# Changing a nanobody against a bacterial CBS domain protein

The target was a bacterial CBS domain-containing protein, possibly represented here by only one domain. Its site combined loops with short stretches of strand and helix, and the binder was a 112-residue nanobody. All structures and binding effects described here were predicted, and none was measured.

Target sequence: MKIREIMTRDVQTVRPDDSIRRAAQLMDQLNVGILPVCEGRDLVGVVTDRDITVRAISAGKLPDRCKVAEVMTANPRYCYEDDPVGSVTELMAGQQIRRVPVVDRNDRLTGIVSLGDLATEAKNDRAVQGALERISSPSQPDRS

Starting nanobody: EVQLVESGGGLVQAGGSLRLSCVASGITVATSSLAWYRQPPGNERDWVATIIGRYTYYADSVKGRFTVSRDNAKNTLYLQMNSLEPEDTATYYCWDIGNTIWGQGTLVTVSS

Folding the sequences together gives this model.
Amino acid sequence: MKIREIMTRDVQTVRPDDSIRRAAQLMDQLNVGILPVCEGRDLVGVVTDRDITVRAISAGKLPDRCKVAEVMTANPRYCYEDDPVGSVTELMAGQQIRRVPVVDRNDRLTGIVSLGDLATEAKNDRAVQGALERISSPSQPDRS
Amino acid sequence: EVQLVESGGGLVQAGGSLRLSCVASGITVATSSLAWYRQPPGNERDWVATIIGRYTYYADSVKGRFTVSRDNAKNTLYLQMNSLEPEDTATYYCWDIGNTIWGQGTLVTVSS
């Protein structure tokens, strides 16, 4: 089974020139801690709630004036549409991440895959089930 | 191990130009996402510019005056600074966005 078969295609993104306030508002609306950062369809990074807290808020930056480009992670973890679900599940477990951008062969954003997408497929794949158990363990980051 | 070494700073009169260099080892500049920061005397570091793939992004205070570029053959990142003003006085640092390693920086002093 390939990632393109389970990924979410309607992906909400931010641009590098967007304010961190817009990024935080979108994170709140979507109830997520990470957003893809794009220039058009080109994936240029990700921005996390931790990026905003540690790199902007702790430095006293004004949310309306600080740009996503200033705080984002420019070498994001991502996967390809053609990747096997099992390999992406291991990536997420190894990196302790809950959402991974999906790109085509030209590194353009085509989707996003989440723990929820993987959990739906777990009953038919022991590797996925094992990785989800590791992610769900008590040592998993708390995002309450 | 990643190392970034900045150079090219110096004293310049307002309205002048300088080009800063950042020579990298342990990473490939051509494929890395890199940034320039500056620390004015007695102040915290401020973001200046970022280069990701073919895209460049600039702080509002330097847009139109500063240009980031790469020289892949020399594994070097450049910052071309034109129309310098006294408020551009700072120690300038390059930064690999995925790492927490800073160089020692290069001092730029702009006299009025």
């Amino acid at each position: 089974m390939k990632i393109r078969e389970i990924m979410t295609r309607d992906v909400q993104t931010v641009r590098p020139d967007d304010s961190i306030r817009r990024a935080a508002q979108l994170m709140d609306q979507l109830n997520v801690g990470i957003l893809p950062v794009c220039e058009g369809r080109d994936l240029v990074g990700v921005v996390t709630d931790r990026d905003i807290t540690v790199r902007a808020i702790s430095a006293g930056k004004l949310p309306d004036r600080c740009k996503v480009a200033e705080v984002m992670t420019a070498n994001p973890r991502y996967c390809y549409e053609d990747d096997p679900v099992g390999s992406v599940t291991e990536l997420m477990a190894g990196q302790q991440i809950r959402r991974v951008p999906v790109v085509d062969r030209n590194d353009r954003l085509t989707g996003i895959v989440s723990l929820g997408d993987l959990a739906t497929e777990a009953k038919n794949d022991r590797a996925v089930q094992g990785a989800l158990e590791r992610i769900s363990s008590p040592s998993q980051p708390d995002r309450s | 191990e990643v190392q970034l070494v900045e150079s090219g700073g110096g004293l310049v009169q307002a309205g002048g130009s300088l080009r800063l260099s950042c020579v990298a080892s342990g990473i490939t500049v051509a494929t890395s996402s890199l940034a320039w920061y500056r620390q004015p005397p007695g102040n915290e570091r401020d973001w200046v510019a970022t280069i990701i793939g073919r895209y460049t992004y600039y702080a509002d205070s330097v847009k139109g005056r500063f240009t980031v570029s790469r020289d892949n053959a020399k594994n070097t990142l450049y910052l071309q600074m034109n129309s310098l003003e006294p408020e551009d006085t700072a120690t300038y640092y390059c930064w690999d966005i995925g790492n927490t390693i800073w160089g020692q920086g290069t001092l730029v002093t702009v006299s009025s």

Residues are numbered sequentially along each chain, without an antibody numbering scheme. The target offered acidic E39 and D42 beside V44 on its strands, A69 and E70 in a helix, and loop residues including P16, K61, K67 and M72 through N75. The nanobody met these with its three CDR loops and part of its framework. Each change was made to the binder and judged against the current lead, initially the starting design.

## Trial 1: S33Y

Introduced into this binder, S33Y was a large setback for predicted binding. In CDR1, S33 had hydrogen-bonded to target N75. The variant had no reliable pose, perhaps because tyrosine is bulky and holds its hydroxyl much farther out.

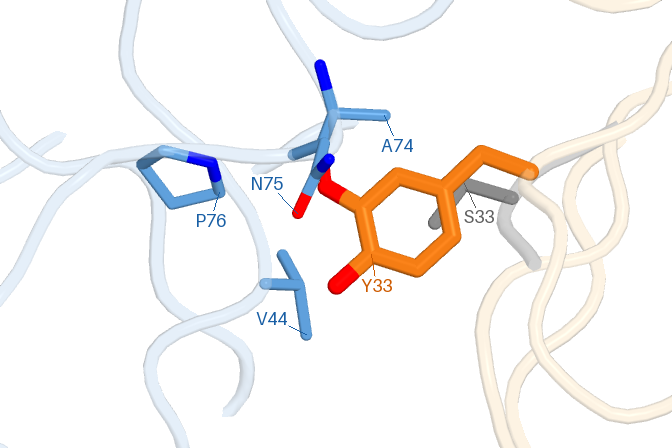
S33Y near target V44, A74, N75 and P76, with the old side chain gray, the new one orange and target residues blue. These views use one predicted model apiece and draw its polar contacts as dashes; the text follows the consensus of the predictions, so the two can differ.

## Trial 2: R54K

The R54K substitution was roughly neutral for predicted affinity, and it was not kept. R54 in CDR2 had formed a salt bridge with target D42, which the shorter lysine only grazed. That bridge apparently contributed little that lysine's positive charge could not supply.

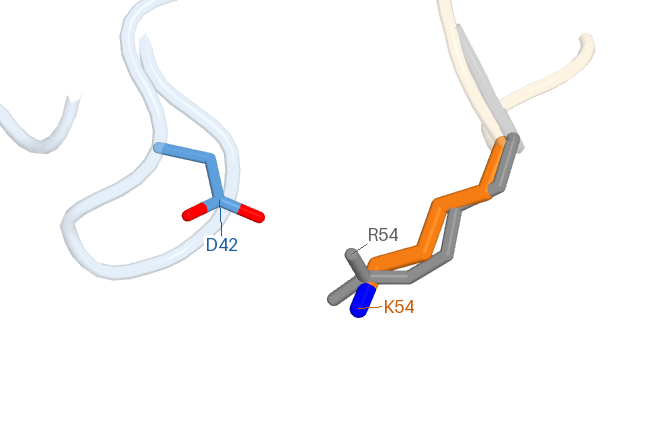
R54K beside target D42.

## Trial 3: S33A

The S33A variant seemed, in the model, to bind far less strongly than the current lead. Alanine lacks the hydroxyl available to serine for bonding with target N75, and no dependable pose emerged. Small size alone was evidently insufficient.

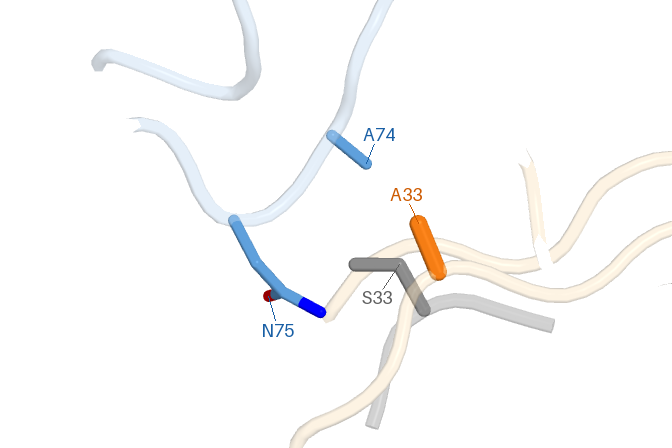
S33A near target A74 and N75.

## Trial 4: Y55I

The binder with Y55I was expected to bind far less avidly than the current lead. Y55 in CDR2 had lain against target E39, D42 and V44 and hydrogen-bonded to D42. The variant's placement was uncertain, but isoleucine offers neither a flat ring nor a hydrogen-bond donor in its side chain.

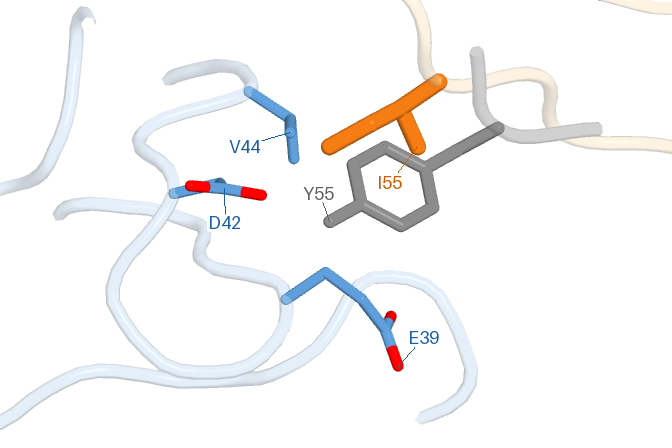
Y55I beside target E39, D42 and V44.

## Trial 5: S33V

With S33V, modelled binding dropped sharply. Valine put a branched, nonpolar group where serine had bonded to target N75, and the complex could not be placed reliably. Added hydrophobic surface appeared to be no substitute for the hydroxyl.

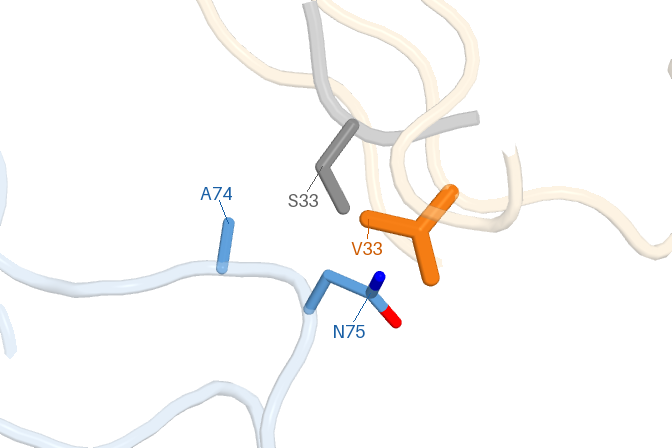
S33V near target A74 and N75.

## Trial 6: Y57L

Y57L was a major setback for predicted binding. Y57 in CDR2 had rested on target P16 and A69 while hydrogen-bonding to E39. Leucine is hydrophobic but cannot make that bond, which may explain why no convincing pose was found.

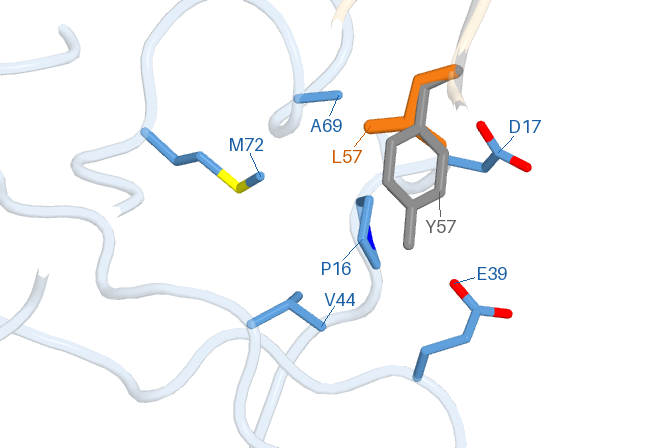
Y57L laid onto the earlier design's pose, near target P16, E39 and A69.

## Trial 7: G98S

The G98S substitution left predicted affinity about the same and was not retained. Glycine and serine at this CDR3 position both merely brushed target N75, so the added hydroxyl seemed to find no useful partner.

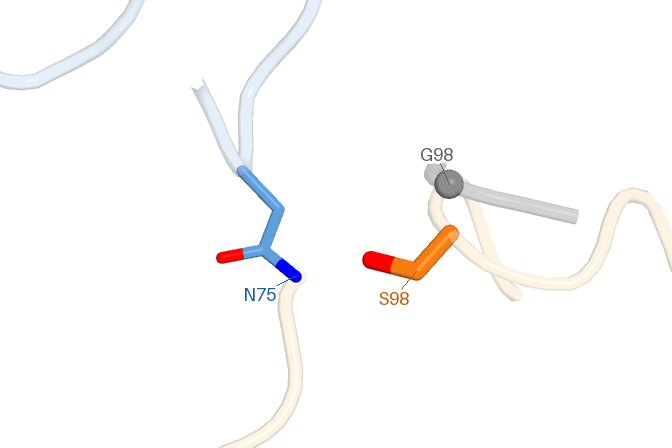
G98S beside target N75.

## Trial 8: Y55Q

The Y55Q variant appeared to bind much less strongly than the current lead in the prediction, and its pose was unresolved. Glutamine could in principle donate a hydrogen bond to target D42, but it probably could not replace the ring's packing across E39, D42 and V44.

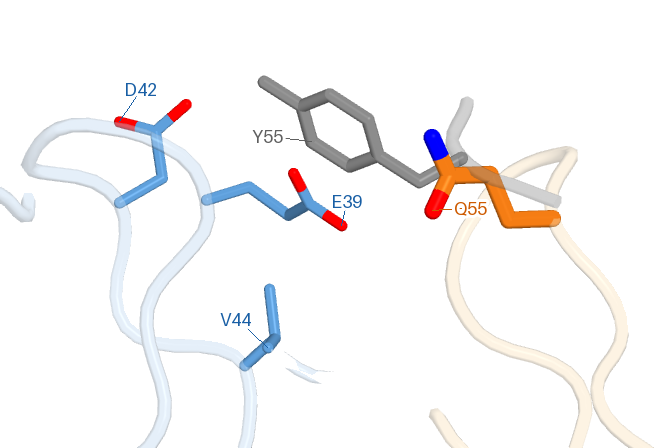
Y55Q beside target E39, D42 and V44.

## Trial 9: Y55F

The binder with Y55F was expected to bind less avidly than the current lead. Phenylalanine kept the ring but removed the hydroxyl, the likely partner of target D42, and gave no trustworthy pose. The loss was milder than with isoleucine or glutamine, suggesting that ring and hydroxyl both contributed.

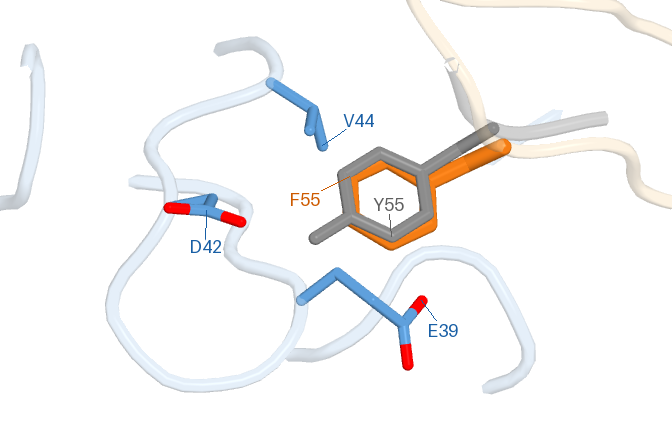
Y55F beside target E39, D42 and V44.

## Trial 10: I52M

Computed binding fell steeply with I52M. I52 in CDR2 had packed against target V44, M72 and A74. The variant had no settled pose, possibly because the longer, unbranched methionine fitted this space poorly.

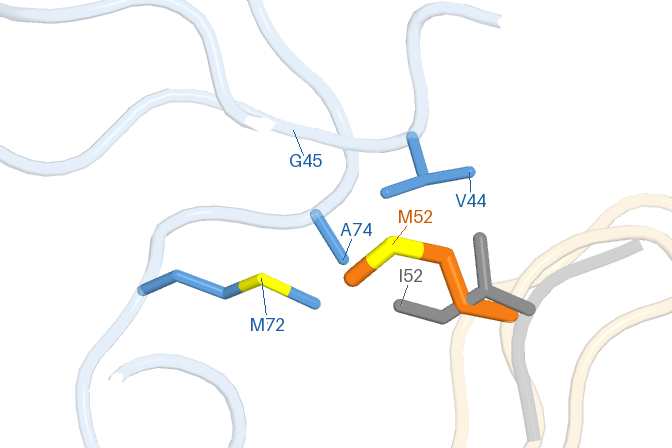
I52M laid onto the earlier design's pose, near target V44, M72 and A74.

## Trial 11: D96Q

Introduced into CDR3, D96Q was a setback for predicted binding. D96 had made no consistent contact with the target, yet the variant could not be positioned with confidence. The contacts did not explain this result.

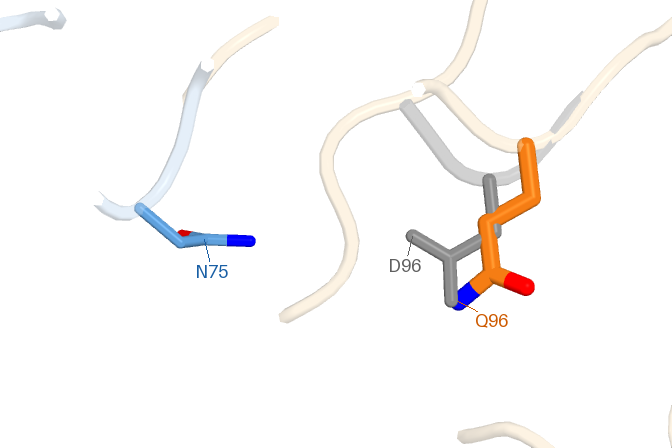
D96Q near target N75.

## Trial 12: Y57R

The Y57R substitution greatly reduced predicted affinity. Arginine might have paired with target E39, but no reliable pose supported this. A flexible, charged side chain was presumably a poor replacement for the ring against nonpolar P16 and A69.

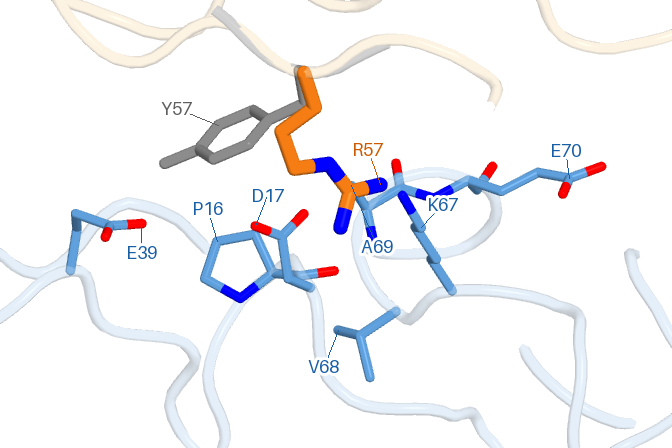
Y57R laid onto the earlier design's pose, near target P16, E39, K67 and A69.

## Trial 13: I97Y

The I97Y variant seemed, in the model, to bind far more strongly than the current lead. I97 in CDR3 had packed on target A74. Tyrosine kept that contact and added a hydrogen bond to the backbone of A69, so its greater reach and polar tip probably both helped. This variant became the current lead.

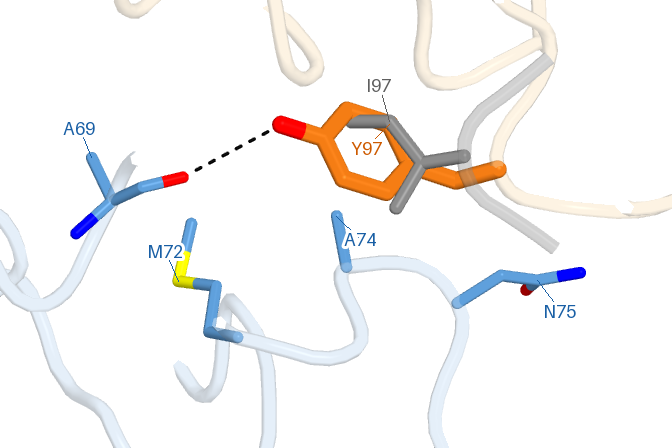
I97Y among target A69, M72, A74 and N75.

## Trial 14: Y57F

The binder with Y57F was expected to bind much less avidly than the current lead. Phenylalanine still packed on target P16 and A69, but the hydrogen bond to E39 was gone. Because only the hydroxyl was removed, this was the clearest evidence that the bond mattered.

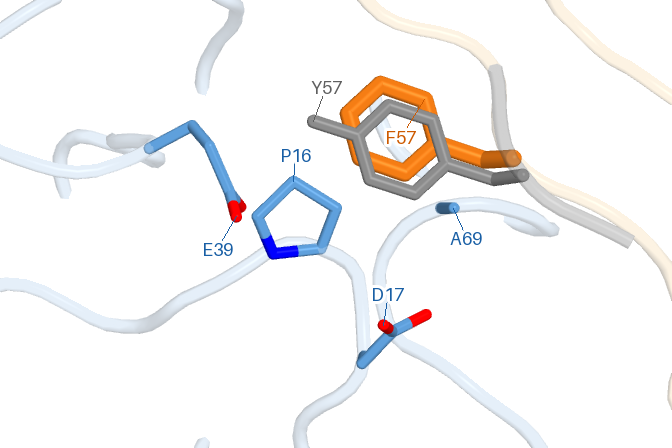
Y57F near target P16, D17, E39 and A69.

## Trial 15: S33G

With S33G, modelled binding declined steeply. In the current lead, S33 packed on target A74 and hydrogen-bonded to its backbone, whereas it had originally bonded to N75. Glycine scarcely reached A74. All the replacements tried here pointed to a need for a hydroxyl on a short side chain.

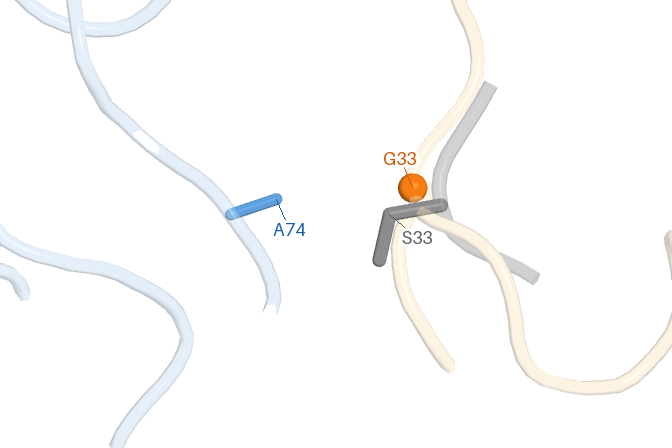
S33G beside target A74.

## Trial 16: I52T

I52T was an improvement for predicted binding. In the current lead, I52 packed on target V44 and A74. Threonine gave up the V44 contact, stayed against A74 and hydrogen-bonded to its backbone. Binder Y57 also gained packing on target M72, and binder Y97 on T73.

Threonine is branched like isoleucine but smaller and polar, so it may have let the surfaces settle closer while satisfying a backbone group. The change joined I97Y in the current lead.

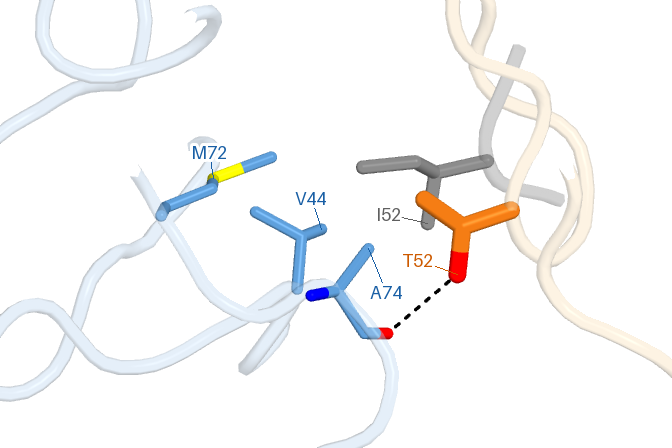
I52T near target V44, M72 and A74.

## Trial 17: Y97L

The Y97L substitution sharply reduced predicted affinity. Y97 had packed on target T73 and A74, whereas leucine lay against M72 in a shifted pose. Binder S33 and T52 lost their hydrogen bonds to the A74 backbone, and T52 also lost its packing there.

Binder Y37 and T52 instead bonded to the backbones of target E70 and V44, respectively, and binder W47 packed on K67, but these gains did not compensate. Tyrosine probably helped hold the whole nanobody in register, and it was retained.

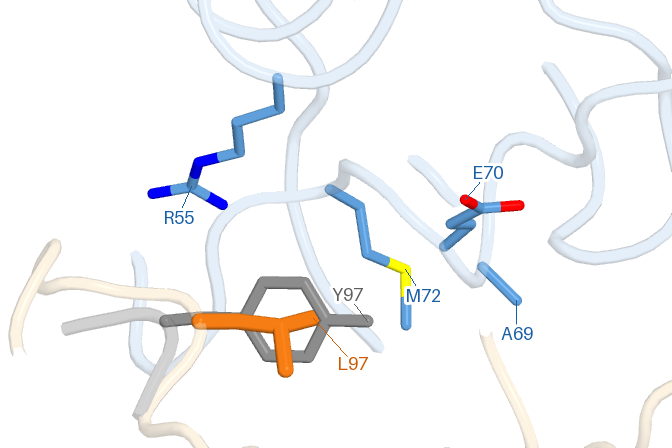
Y97L with the old binder laid onto the new pose, near target R55, A69, E70 and M72.

## The final design

The best design carried I52T/I97Y. It was predicted to bind far better than the start, with a confidently modelled interface.

Final nanobody: EVQLVESGGGLVQAGGSLRLSCVASGITVATSSLAWYRQPPGNERDWVATITGRYTYYADSVKGRFTVSRDNAKNTLYLQMNSLEPEDTATYYCWDYGNTIWGQGTLVTVSS

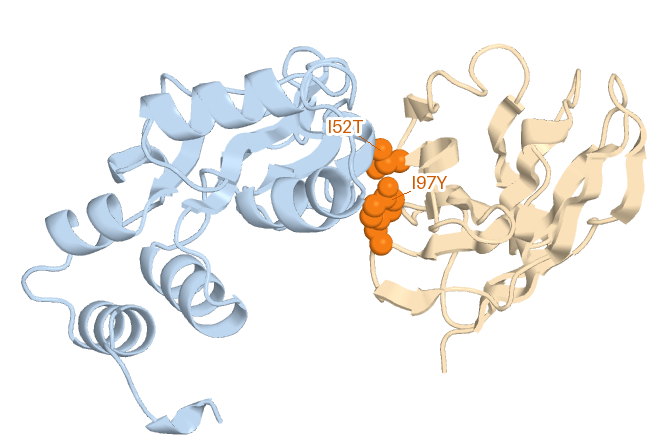
The final complex, with the target pale blue, the binder pale orange and the changed side chains of I52T/I97Y as orange spheres.

## What this target wants from a binder

The predictions favored small hydroxyl-bearing residues around target A74, with binder S33 and T52 both bonding to its backbone. They also favored tyrosine at three binder positions. Y55 covered target E39, D42 and V44 and bonded to D42, while Y57 packed on P16, E39, A69 and M72 and bonded to E39. Y97 lay against T73 and A74, although its earlier bond to A69 was not seen in the final model.

In the framework, binder W47 packed on target A69 and E70, D46 paired with target K61, and D60 with target K67. Binder K63 sat near the like charge of K67. None of these positions was varied, so their importance remained untested.

The predictions tolerated lysine at binder position 54 and serine at 98, without gain. They argued against enlarging or stripping S33, placing methionine at 52 or glutamine at 96, and putting an aliphatic side chain at 97. At 55 and 57 even phenylalanine fell short, suggesting that this acidic edge of the site wanted both a ring and a hydroxyl.